# Side-chain recognition between a minibinder and the IS66 accessory protein TnpB

One arginine stands out in the binding site of the bacterial IS66 family insertion sequence element accessory protein TnpB. It projects from a helix toward an aspartate, a glutamate and another arginine of the starting minibinder, and so meets opposite and like charges together. The rest of the site mixes nonpolar and charged side chains on helices, loops and a short stretch of strand.

Target sequence: MRRLPATVYVAMKPVNLHLSFDRLAGIVRSELRGDPRGEAAFVFHNRRGTHLKILWFDGSGYCIFYKRLDRGMYRIPLAIPAGATRVSVSSRELELLLEGIDRRTLRAARRSVRSSRIRSVGRSSKK

Starting binder, 71 residues: QEYMQPPLFPSNDPNKFYIALARRTRDGGYFVDLVLFDKRTGKATLVSEFYVPADEPLYDAIKSRIRELEQ

Predicted complex (target, then binder):
Amino acid sequence: MRRLPATVYVAMKPVNLHLSFDRLAGIVRSELRGDPRGEAAFVFHNRRGTHLKILWFDGSGYCIFYKRLDRGMYRIPLAIPAGATRVSVSSRELELLLEGIDRRTLRAARRSVRSSRIRSVGRSSKK
Amino acid sequence: QEYMQPPLFPSNDPNKFYIALARRTRDGGYFVDLVLFDKRTGKATLVSEFYVPADEPLYDAIKSRIRELEQ
């Protein structure tokens, strides 16, 4: 794995990943309030969540890491609080993000919530 | 109502991770169902349910809850 800067931000909105190095750097400046030539890396994803680019500057040039998942989707943080354009992630969170998960995993998670609620009707749970 | 792309969070067990199923309330807060997924077995288990007020950063609240669960 290529060495990334320690600070990694994820762009909250999807982008067109055909955009060039300079266009993605422009997005960092104009939309993410970042310095694309600074010491942070910036993660972008497409609308479907199947493709991801990481942009950073290594002192001599812009670098891009580009990955397409064969199966499943990247699980990108939502914009929280409202209006946030980026969120920082730790290296452990980035590793998990880059792995993605498939729809079967997400369905299993949703099923576990439904099953628990049926069994726990009348509990002190907020729902 | 849930997020379209629910976020994932690391577990202290490398074979597991959390899935946060959150739905926004009318007041701008979130109800969160926190599910622990085991990659080895494919088993998903609901481990916590909690509310996050609108003025509290959602991701920080989820991370704090995970730290409490893993103590």
């Amino acid at each position: 794995m290529r060495r990334l800067p320690a600070t990694v931000y994820v762009a909250m909105k999807p982008v067109n990943l055909h955009l060039s190095f300079d266009r993605l750097a422009g997005i960092v400046r104009s939309e993410l309030r970042g310095d694309p030539r600074g010491e942070a890396a910036f993660v972008f994803h497409n609308r479907r969540g199947t493709h991801l680019k990481i942009l950073w500057f290594d002192g001599s040039g812009y670098c891009i890491f580009y990955k397409r998942l064969d199966r499943g989707m990247y699980r990108i943080p939502l914009a929280i609080p409202a209006g946030a354009t980026r969120v920082s992630v730790s290296s452990r969170e980035l590793e998990l993000l880059l792995e993605g998960i498939d729809r079967r995993t997400l369905r299993a998670a949703r099923r576990s919530v439904r099953s628990s609620r049926i069994r726990s009707v009348g509990r002190s749970s907020k729902k | 109502q849930e997020y379209m792309q629910p976020p994932l969070f690391p577990s202290n067990d490398p074979n597991k991770f959390y899935i946060a199923l959150a739905r926004r309330t009318r007041d701008g807060g979130y109800f969160v169902d926190l599910v622990l997924f085991d990659k080895r077995t494919g088993k998903a288990t609901l481990v916590s349910e909690f509310y996050v007020p609108a003025d509290e950063p959602l991701y920080d609240a989820i991370k704090s809850r995970i730290r409490e669960l893993e103590q």

None of these binders has been made or assayed, and every structure and binding effect described is a prediction.

That arginine is the target's Arg117. The binder lays its strands against the helical surface running from Thr105 to Arg117 and over Leu96 and Ile101, while its own helix meets the target's Pro77, Leu78, Ile80 and Glu93. Each step edits the parent, meaning the best design so far, and is compared with it.

Step 1. The Leu21Phe variant versus the parent: the two are predicted to bind about equally. Leu21, on the binder's second strand, rests against the target's Ala109 and Arg110. The larger ring keeps both contacts and reaches Val113, but the binder's Leu46 loses that same valine, while its Ala44 gains Ala109. Packing seems to be redistributed more than strengthened, and leucine stays.

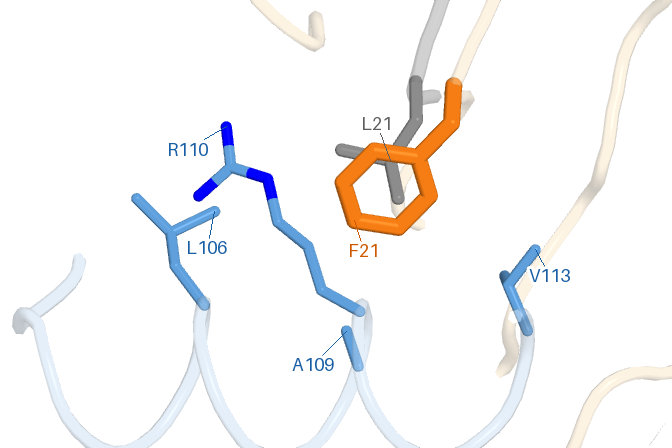
Leu21Phe, with the old side chain in gray, the new one in orange, and the target's Leu106, Ala109, Arg110 and Val113 in blue. Throughout, dashed lines are the polar contacts of just the one model drawn; the description keeps to bonds found in a majority of the models.

Step 2. In the model, Pro10Leu renders the binder no more or less sticky toward the target. This loop proline lies against the target's Arg92 and Glu93, and leucine does likewise. The proline ring appears unnecessary for that contact, but the edit offers no advantage and is dropped.

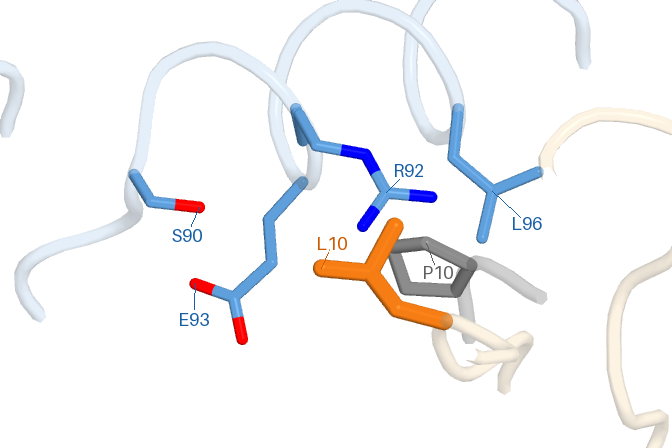
Pro10Leu beside the target's Ser90, Arg92, Glu93 and Leu96.

Step 3. Summary for Leu8Glu + Asp33Gly: a large predicted setback. In the parent, Leu8 on the first strand nestles among the target's Arg75, Leu96 and Ile101, while Asp33 on the third strand touches the target's Val113 and forms a salt bridge with Arg117. The variant cannot be placed reliably on the target, so its contacts are unknown. Putting a charge on a largely nonpolar patch is probably costly, as is trading a salt bridge for glycine, which tends to destabilize strands. Either edit could be responsible, and both are discarded.

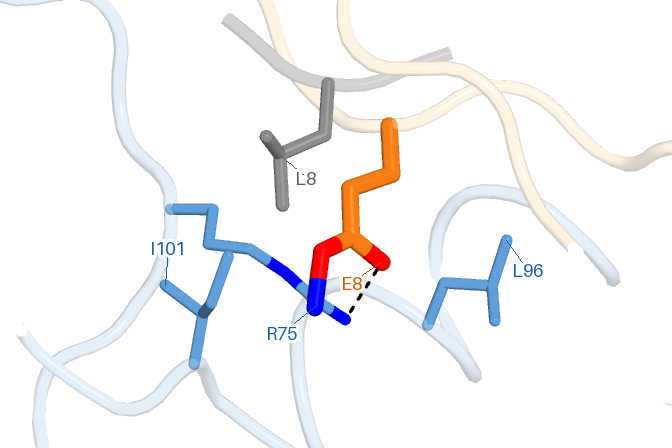
Leu8Glu with the target's Arg75, Leu96 and Ile101.

Step 4. For the Ile19Val variant, the interface is predicted to bind much as before. Valine, shorter by a carbon, still reaches the target's Ala109 from the second strand. Elsewhere, the binder's Pro6 leaves the target's Leu106 and the binder's Glu49 loses its salt bridge to Arg117, at no evident cost. The parent stands.

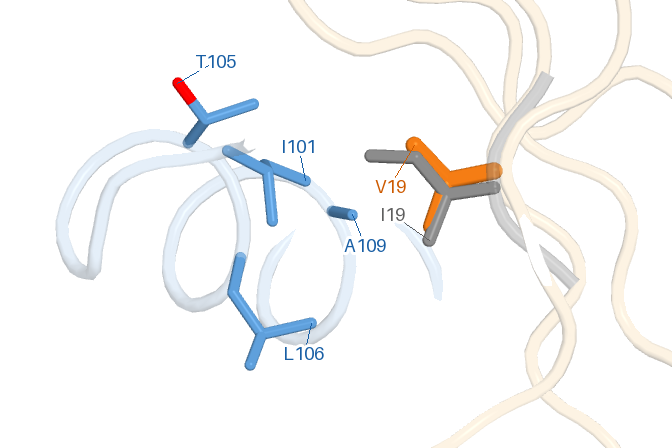
Ile19Val near the target's Ile101, Thr105, Leu106 and Ala109.

Step 5. Set against the parent, Phe37Ile + Gly42Asn is expected to bind about the same. On the third strand, isoleucine preserves the ring's contact with the target's Thr105. On the fourth, Asn42 touches and hydrogen-bonds to that threonine, where glycine has no steady contact, but the binder's Leu46 slips off the target's Ser116. A new hydrogen bond may gain little when it replaces bonds to water. Neither edit is kept.

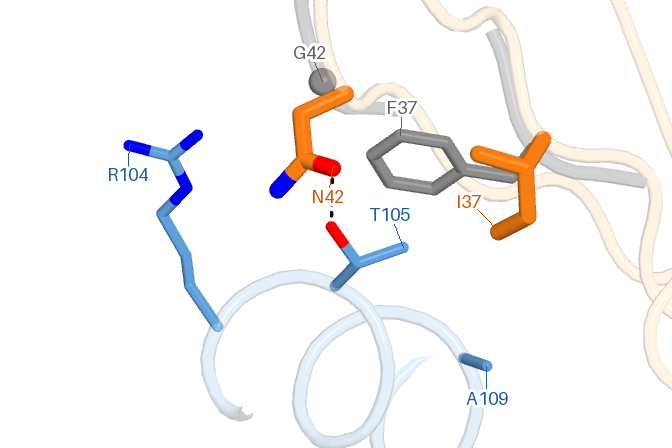
Phe37Ile + Gly42Asn with the target's Arg104, Thr105 and Ala109.

Step 6. Leu46His + Tyr59Arg makes the modelled binder stickier toward the target. On the fourth strand, His46 retains leucine's contacts with the target's Val113 and Ser116 and adds a hydrogen bond to the serine. On the binder's helix, Tyr59 lies against the target's Pro77 and hydrogen-bonds to the Leu78 backbone. Arg59 instead meets the target's Val87, bonds to the Ser88 backbone and forms a salt bridge with Glu93. A long, positive side chain plausibly suits this acidic spot, though this step alone cannot divide the credit. Both edits enter the parent.

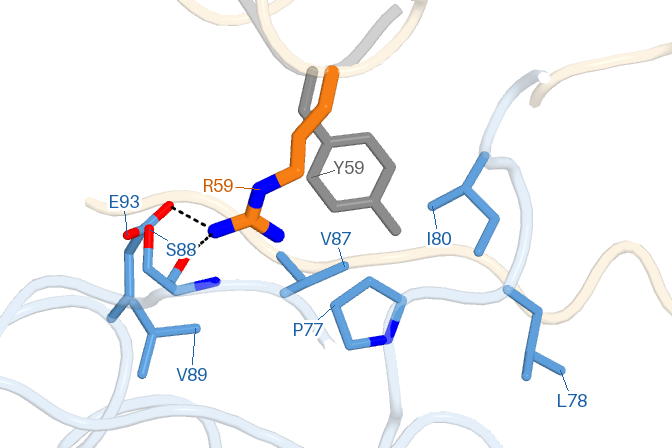
Tyr59Arg among the target's Pro77, Leu78, Ile80, Val87, Ser88, Val89 and Glu93.

Step 7. Tyr3Leu + Phe17Tyr amounts to a neutral change in predicted binding. Neither residue at loop position 3 holds a steady contact. On the second strand, Phe17 covers the target's Leu96 and Ile101, whereas tyrosine keeps only Leu96. The binder's Ile19 takes up the contact with Ile101, which may compensate. The parent is unchanged.

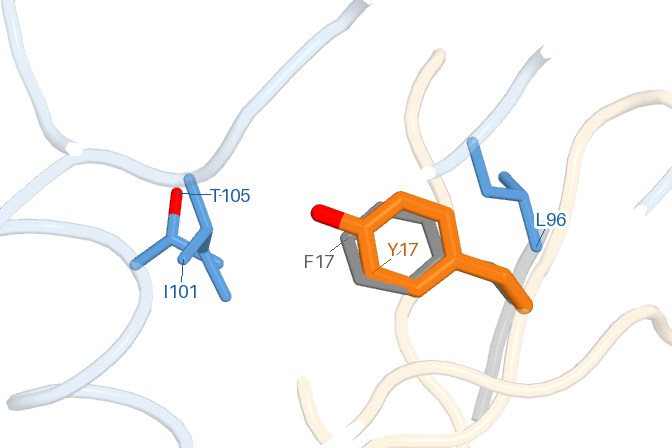
Phe17Tyr beside the target's Leu96, Ile101 and Thr105.

Step 8. With Tyr3Trp, the computed interface binds no differently. Tyrosine has no lasting contact here, and the larger indole only grazes the target's Arg110. Tryptophan can stack well on arginine, but so glancing an approach apparently adds little, and the edit is set aside.

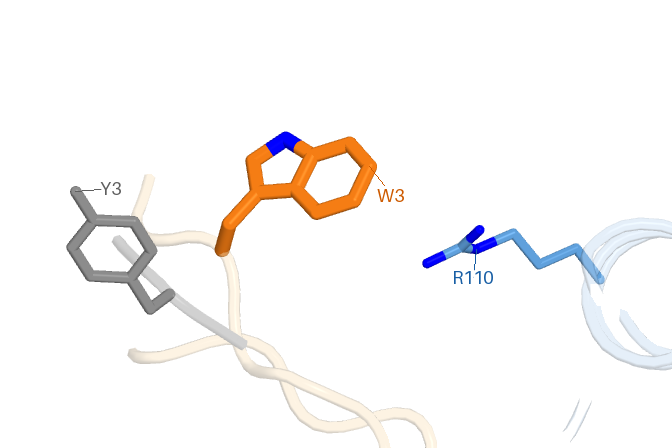
Tyr3Trp near the target's Arg110, with the old binder laid onto the new pose.

Step 9. Tyr3Met versus the parent: predicted binding is about level. The flexible methionine, like tyrosine, finds no stable partner on the target. In this parent, the position seems indifferent to the choice between aromatic and aliphatic side chains. Tyrosine remains.

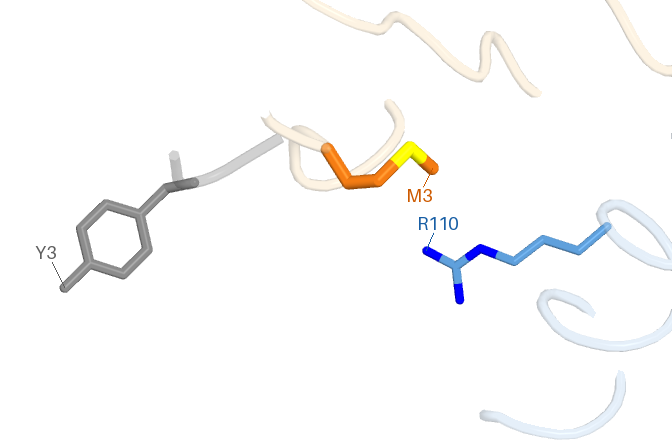
Tyr3Met and the target's Arg110, with the old binder superimposed on the new pose.

Step 10. Pro7Gln is predicted to render the binder far stickier toward the target. Proline, on the first strand, has no steady contact, whereas glutamine lies against the target's Leu78. The binder's Tyr3, Pro6 and Tyr30 also pick up the target's Arg110, Arg75 and Ile80, respectively, although its Arg59 loses the hydrogen bond to Ser88. Proline restricts the backbone and lacks an amide hydrogen, so replacing it may let the whole segment settle more closely. The edit is carried forward.

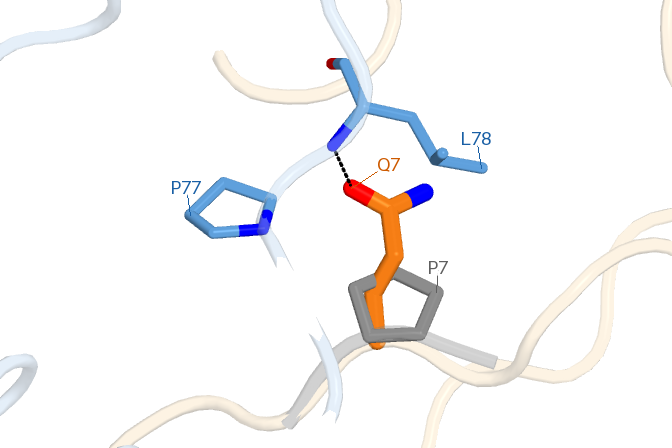
Pro7Gln beside the target's Pro77 and Leu78.

Step 11. Summary for Phe9Tyr + Phe17Trp: a setback in predicted binding. Position 9, on the first strand, only brushes the target's Leu96 with either ring. Trp17 keeps Leu96 but loses the target's Ile101, and the binder's Leu8 parts from Arg75. New contacts do not make up the difference: the binder's Met4 reaches the target's Ile80, and its Gln7 meets Pro77 and hydrogen-bonds to the Ile76 backbone. The indole may be too bulky for this patch, but the edits are not separated. Both are rejected.

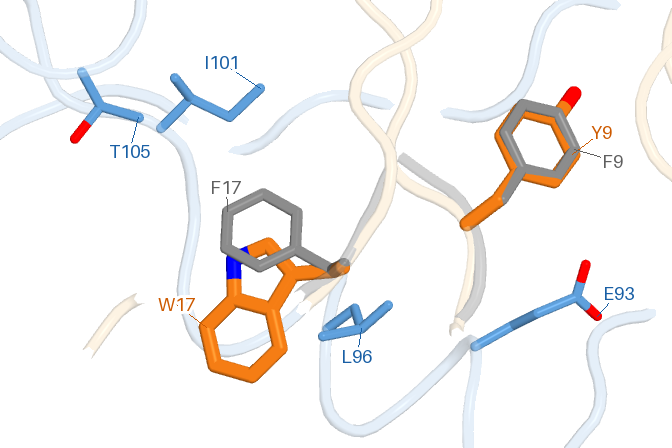
Phe9Tyr + Phe17Trp with the target's Glu93, Leu96, Ile101 and Thr105.

Step 12. For the Arg59Phe variant, the interface is predicted to bind far worse. In the current parent, Arg59 lies along the target's Pro77 and Val87 and pairs with Glu93. Phenylalanine cannot form that salt bridge and turns to the target's Leu78 and Ile80. The binder's Tyr3, Pro6 and Tyr30 also lose the contacts gained in step 10. Together with the comparison against tyrosine, this suggests that reach and positive charge serve better here than an aromatic ring. Arginine stays.

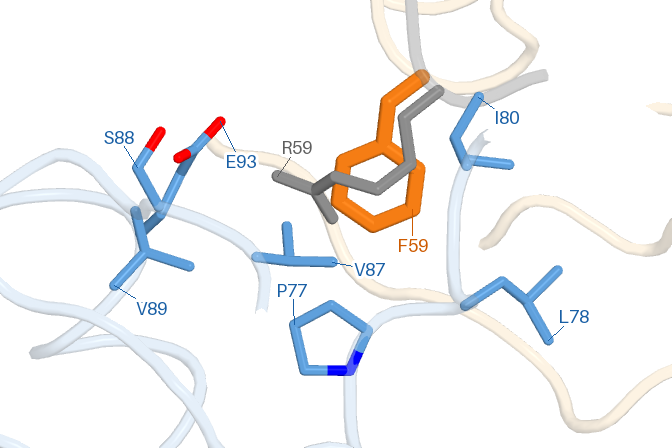
Arg59Phe among the target's Pro77, Leu78, Ile80, Val87, Ser88, Val89 and Glu93.

Step 13. Compared with the parent, Gln7Ile + Glu56Asp is expected to bind more weakly. Ile7 only skims the target's Leu78, on which glutamine rests, and either acid at loop position 56 hardly reaches the target's Ile80 and Pro81. The binder's Tyr3 loses Arg110 and its Phe17 cedes Ile101 to Ile19, although its Arg59 regains the bond to Ser88. These shifts point tentatively to position 7, where merely avoiding proline may not be enough. Neither edit is retained.

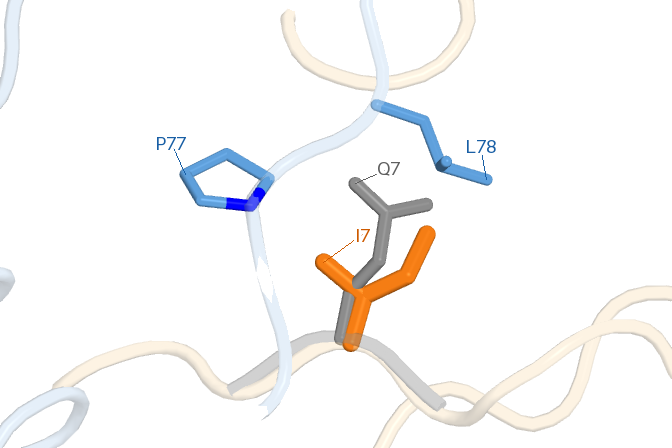
Gln7Ile beside the target's Pro77 and Leu78.

Step 14. Phe37Leu leaves the modelled binder about as sticky as before. Leucine takes over the contact with the target's Thr105, while the binder's Ile19 loses touch with Ala109. As with isoleucine in step 5, an aliphatic side chain seems adequate here. The parent keeps phenylalanine.

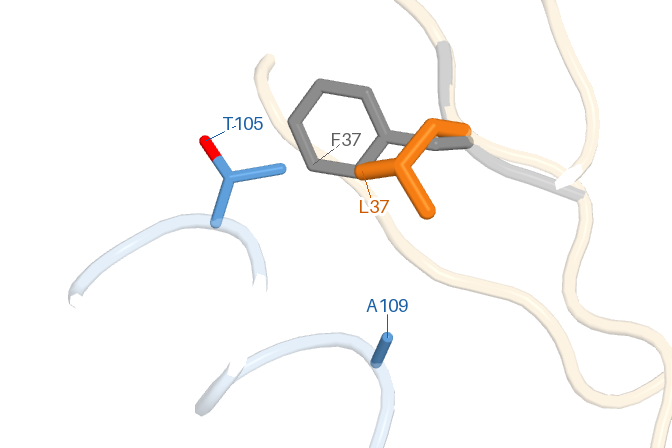
Phe37Leu with the target's Thr105 and Ala109.

Step 15. Tyr30Phe is, in sum, a neutral change in the prediction. Either ring reaches from the third strand to the target's Ile80, which suggests that the contact depends on nonpolar surface and has no need of the hydroxyl. The edit is not adopted.

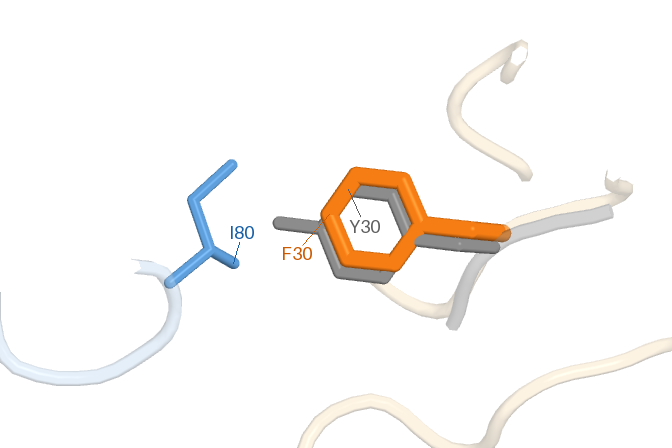
Tyr30Phe next to the target's Ile80.

Step 16. For Arg23Leu, the interface is computed to bind no differently. Arg23, on the second strand, sits close to the like charge of the target's Arg117. Leucine removes that pairing but makes no steady contact, and the binder's Tyr3 comes away from Arg110. The repulsion may be mild because the binder's Asp33 and Glu49 already offset the target's charge. The parent stands.

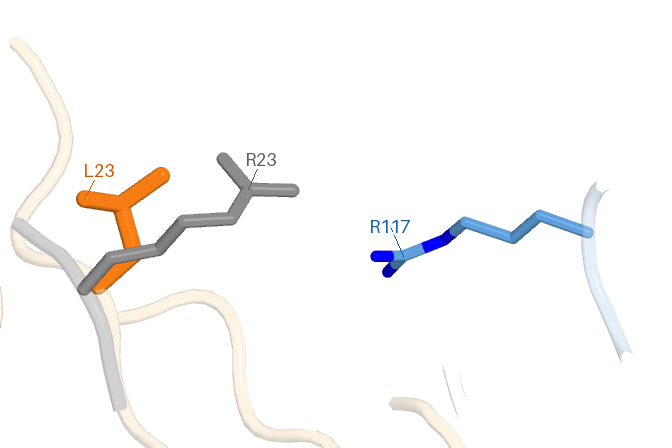
Arg23Leu near the target's Arg117.

Step 17. The Pro57Arg variant versus the parent: they are predicted to bind alike. Proline and arginine both make only fleeting contact from this loop with the target's Ile80 and Pro81. Neither of those offers a complementary charge, which may explain why an arginine gains nothing here. Proline is kept.

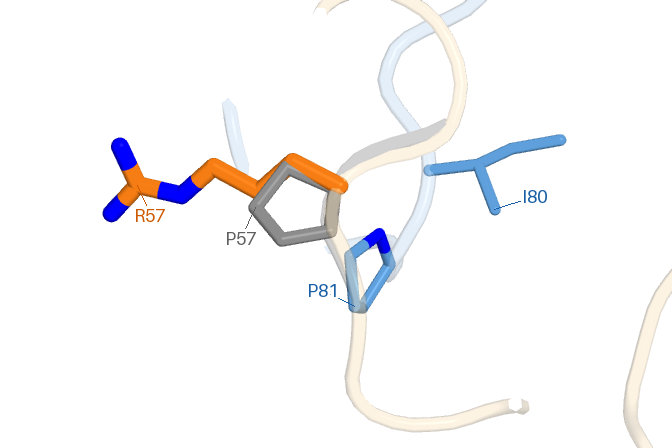
Pro57Arg near the target's Ile80 and Pro81.

Step 18. As modelled, Pro10Val makes the binder neither more nor less sticky. Valine reproduces proline's contacts with the target's Arg92, Glu93 and Leu96, while the binder's Tyr3 loses Arg110. As in step 2, a modest nonpolar side chain appears sufficient in this loop, and the parent is unchanged.

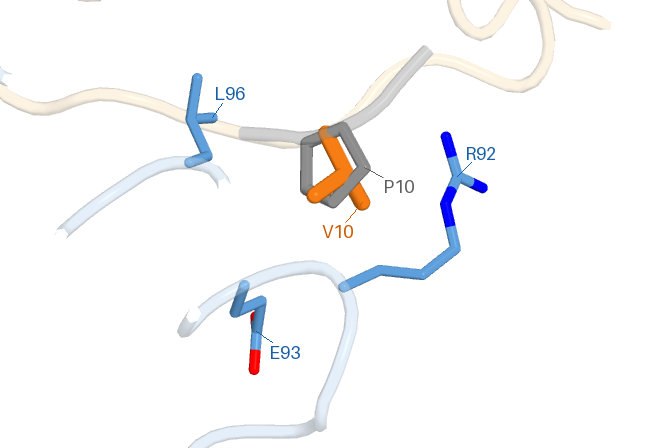
Pro10Val beside the target's Arg92, Glu93 and Leu96.

Step 19. Summary for His46Leu: a neutral change in predicted binding. Histidine touches the target's Ser112, Val113 and Ser116 and hydrogen-bonds to the last, whereas the restored leucine meets only Val113. Since those extra contacts appear dispensable, the gain in step 6 probably comes mainly from Tyr59Arg, although this reversal is made with Gln7 present. Histidine stays.

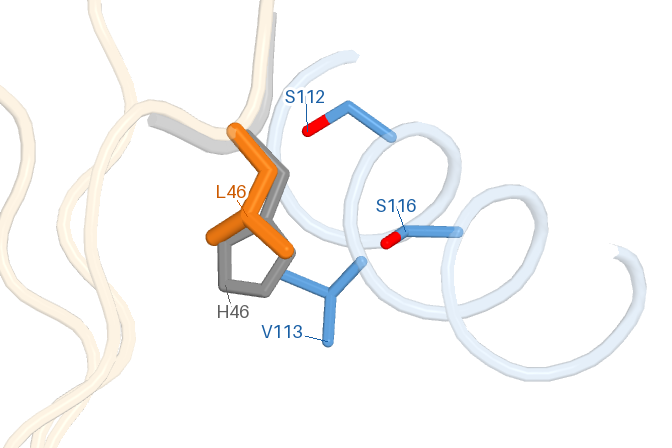
His46Leu with the target's Ser112, Val113 and Ser116.

The best design overall is the parent established in step 10, which carries Pro7Gln + Leu46His + Tyr59Arg. It is predicted to bind far better than the starting binder, and its interface is modelled with confidence.

Final binder: QEYMQPQLFPSNDPNKFYIALARRTRDGGYFVDLVLFDKRTGKATHVSEFYVPADEPLRDAIKSRIRELEQ

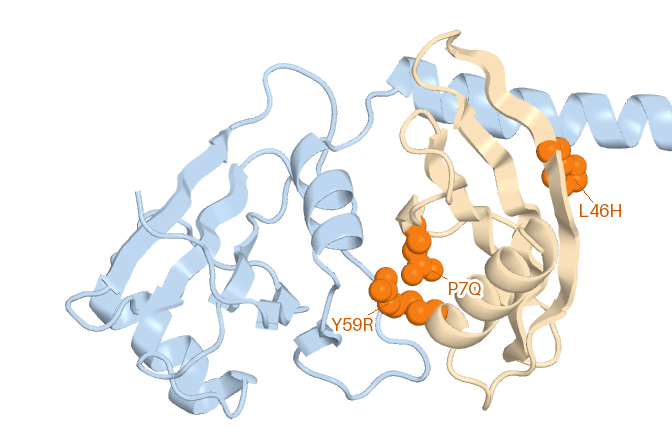
The whole final complex, with the target in pale blue, the binder in pale orange and the side chains changed by Pro7Gln + Leu46His + Tyr59Arg as orange spheres.

The predictions favor, above all, glutamine at binder position 7, against the target's Leu78, and arginine at position 59, within reach of the target's Glu93. They also favor keeping the binder's nonpolar Leu8 and Phe17 over the target's Leu96 and Ile101, and its acidic Asp33 opposite Arg117, although that evidence comes from paired edits. Binder positions 10, 19, 21, 30 and 37 accept the alternative nonpolar side chains tried, and positions 3, 23, 46 and 57 show little preference. The clearest things to avoid are proline at position 7 and phenylalanine in place of Arg59. With less certainty, the predictions also disfavor isoleucine at 7, glutamate at 8, tryptophan at 17 and glycine at 33.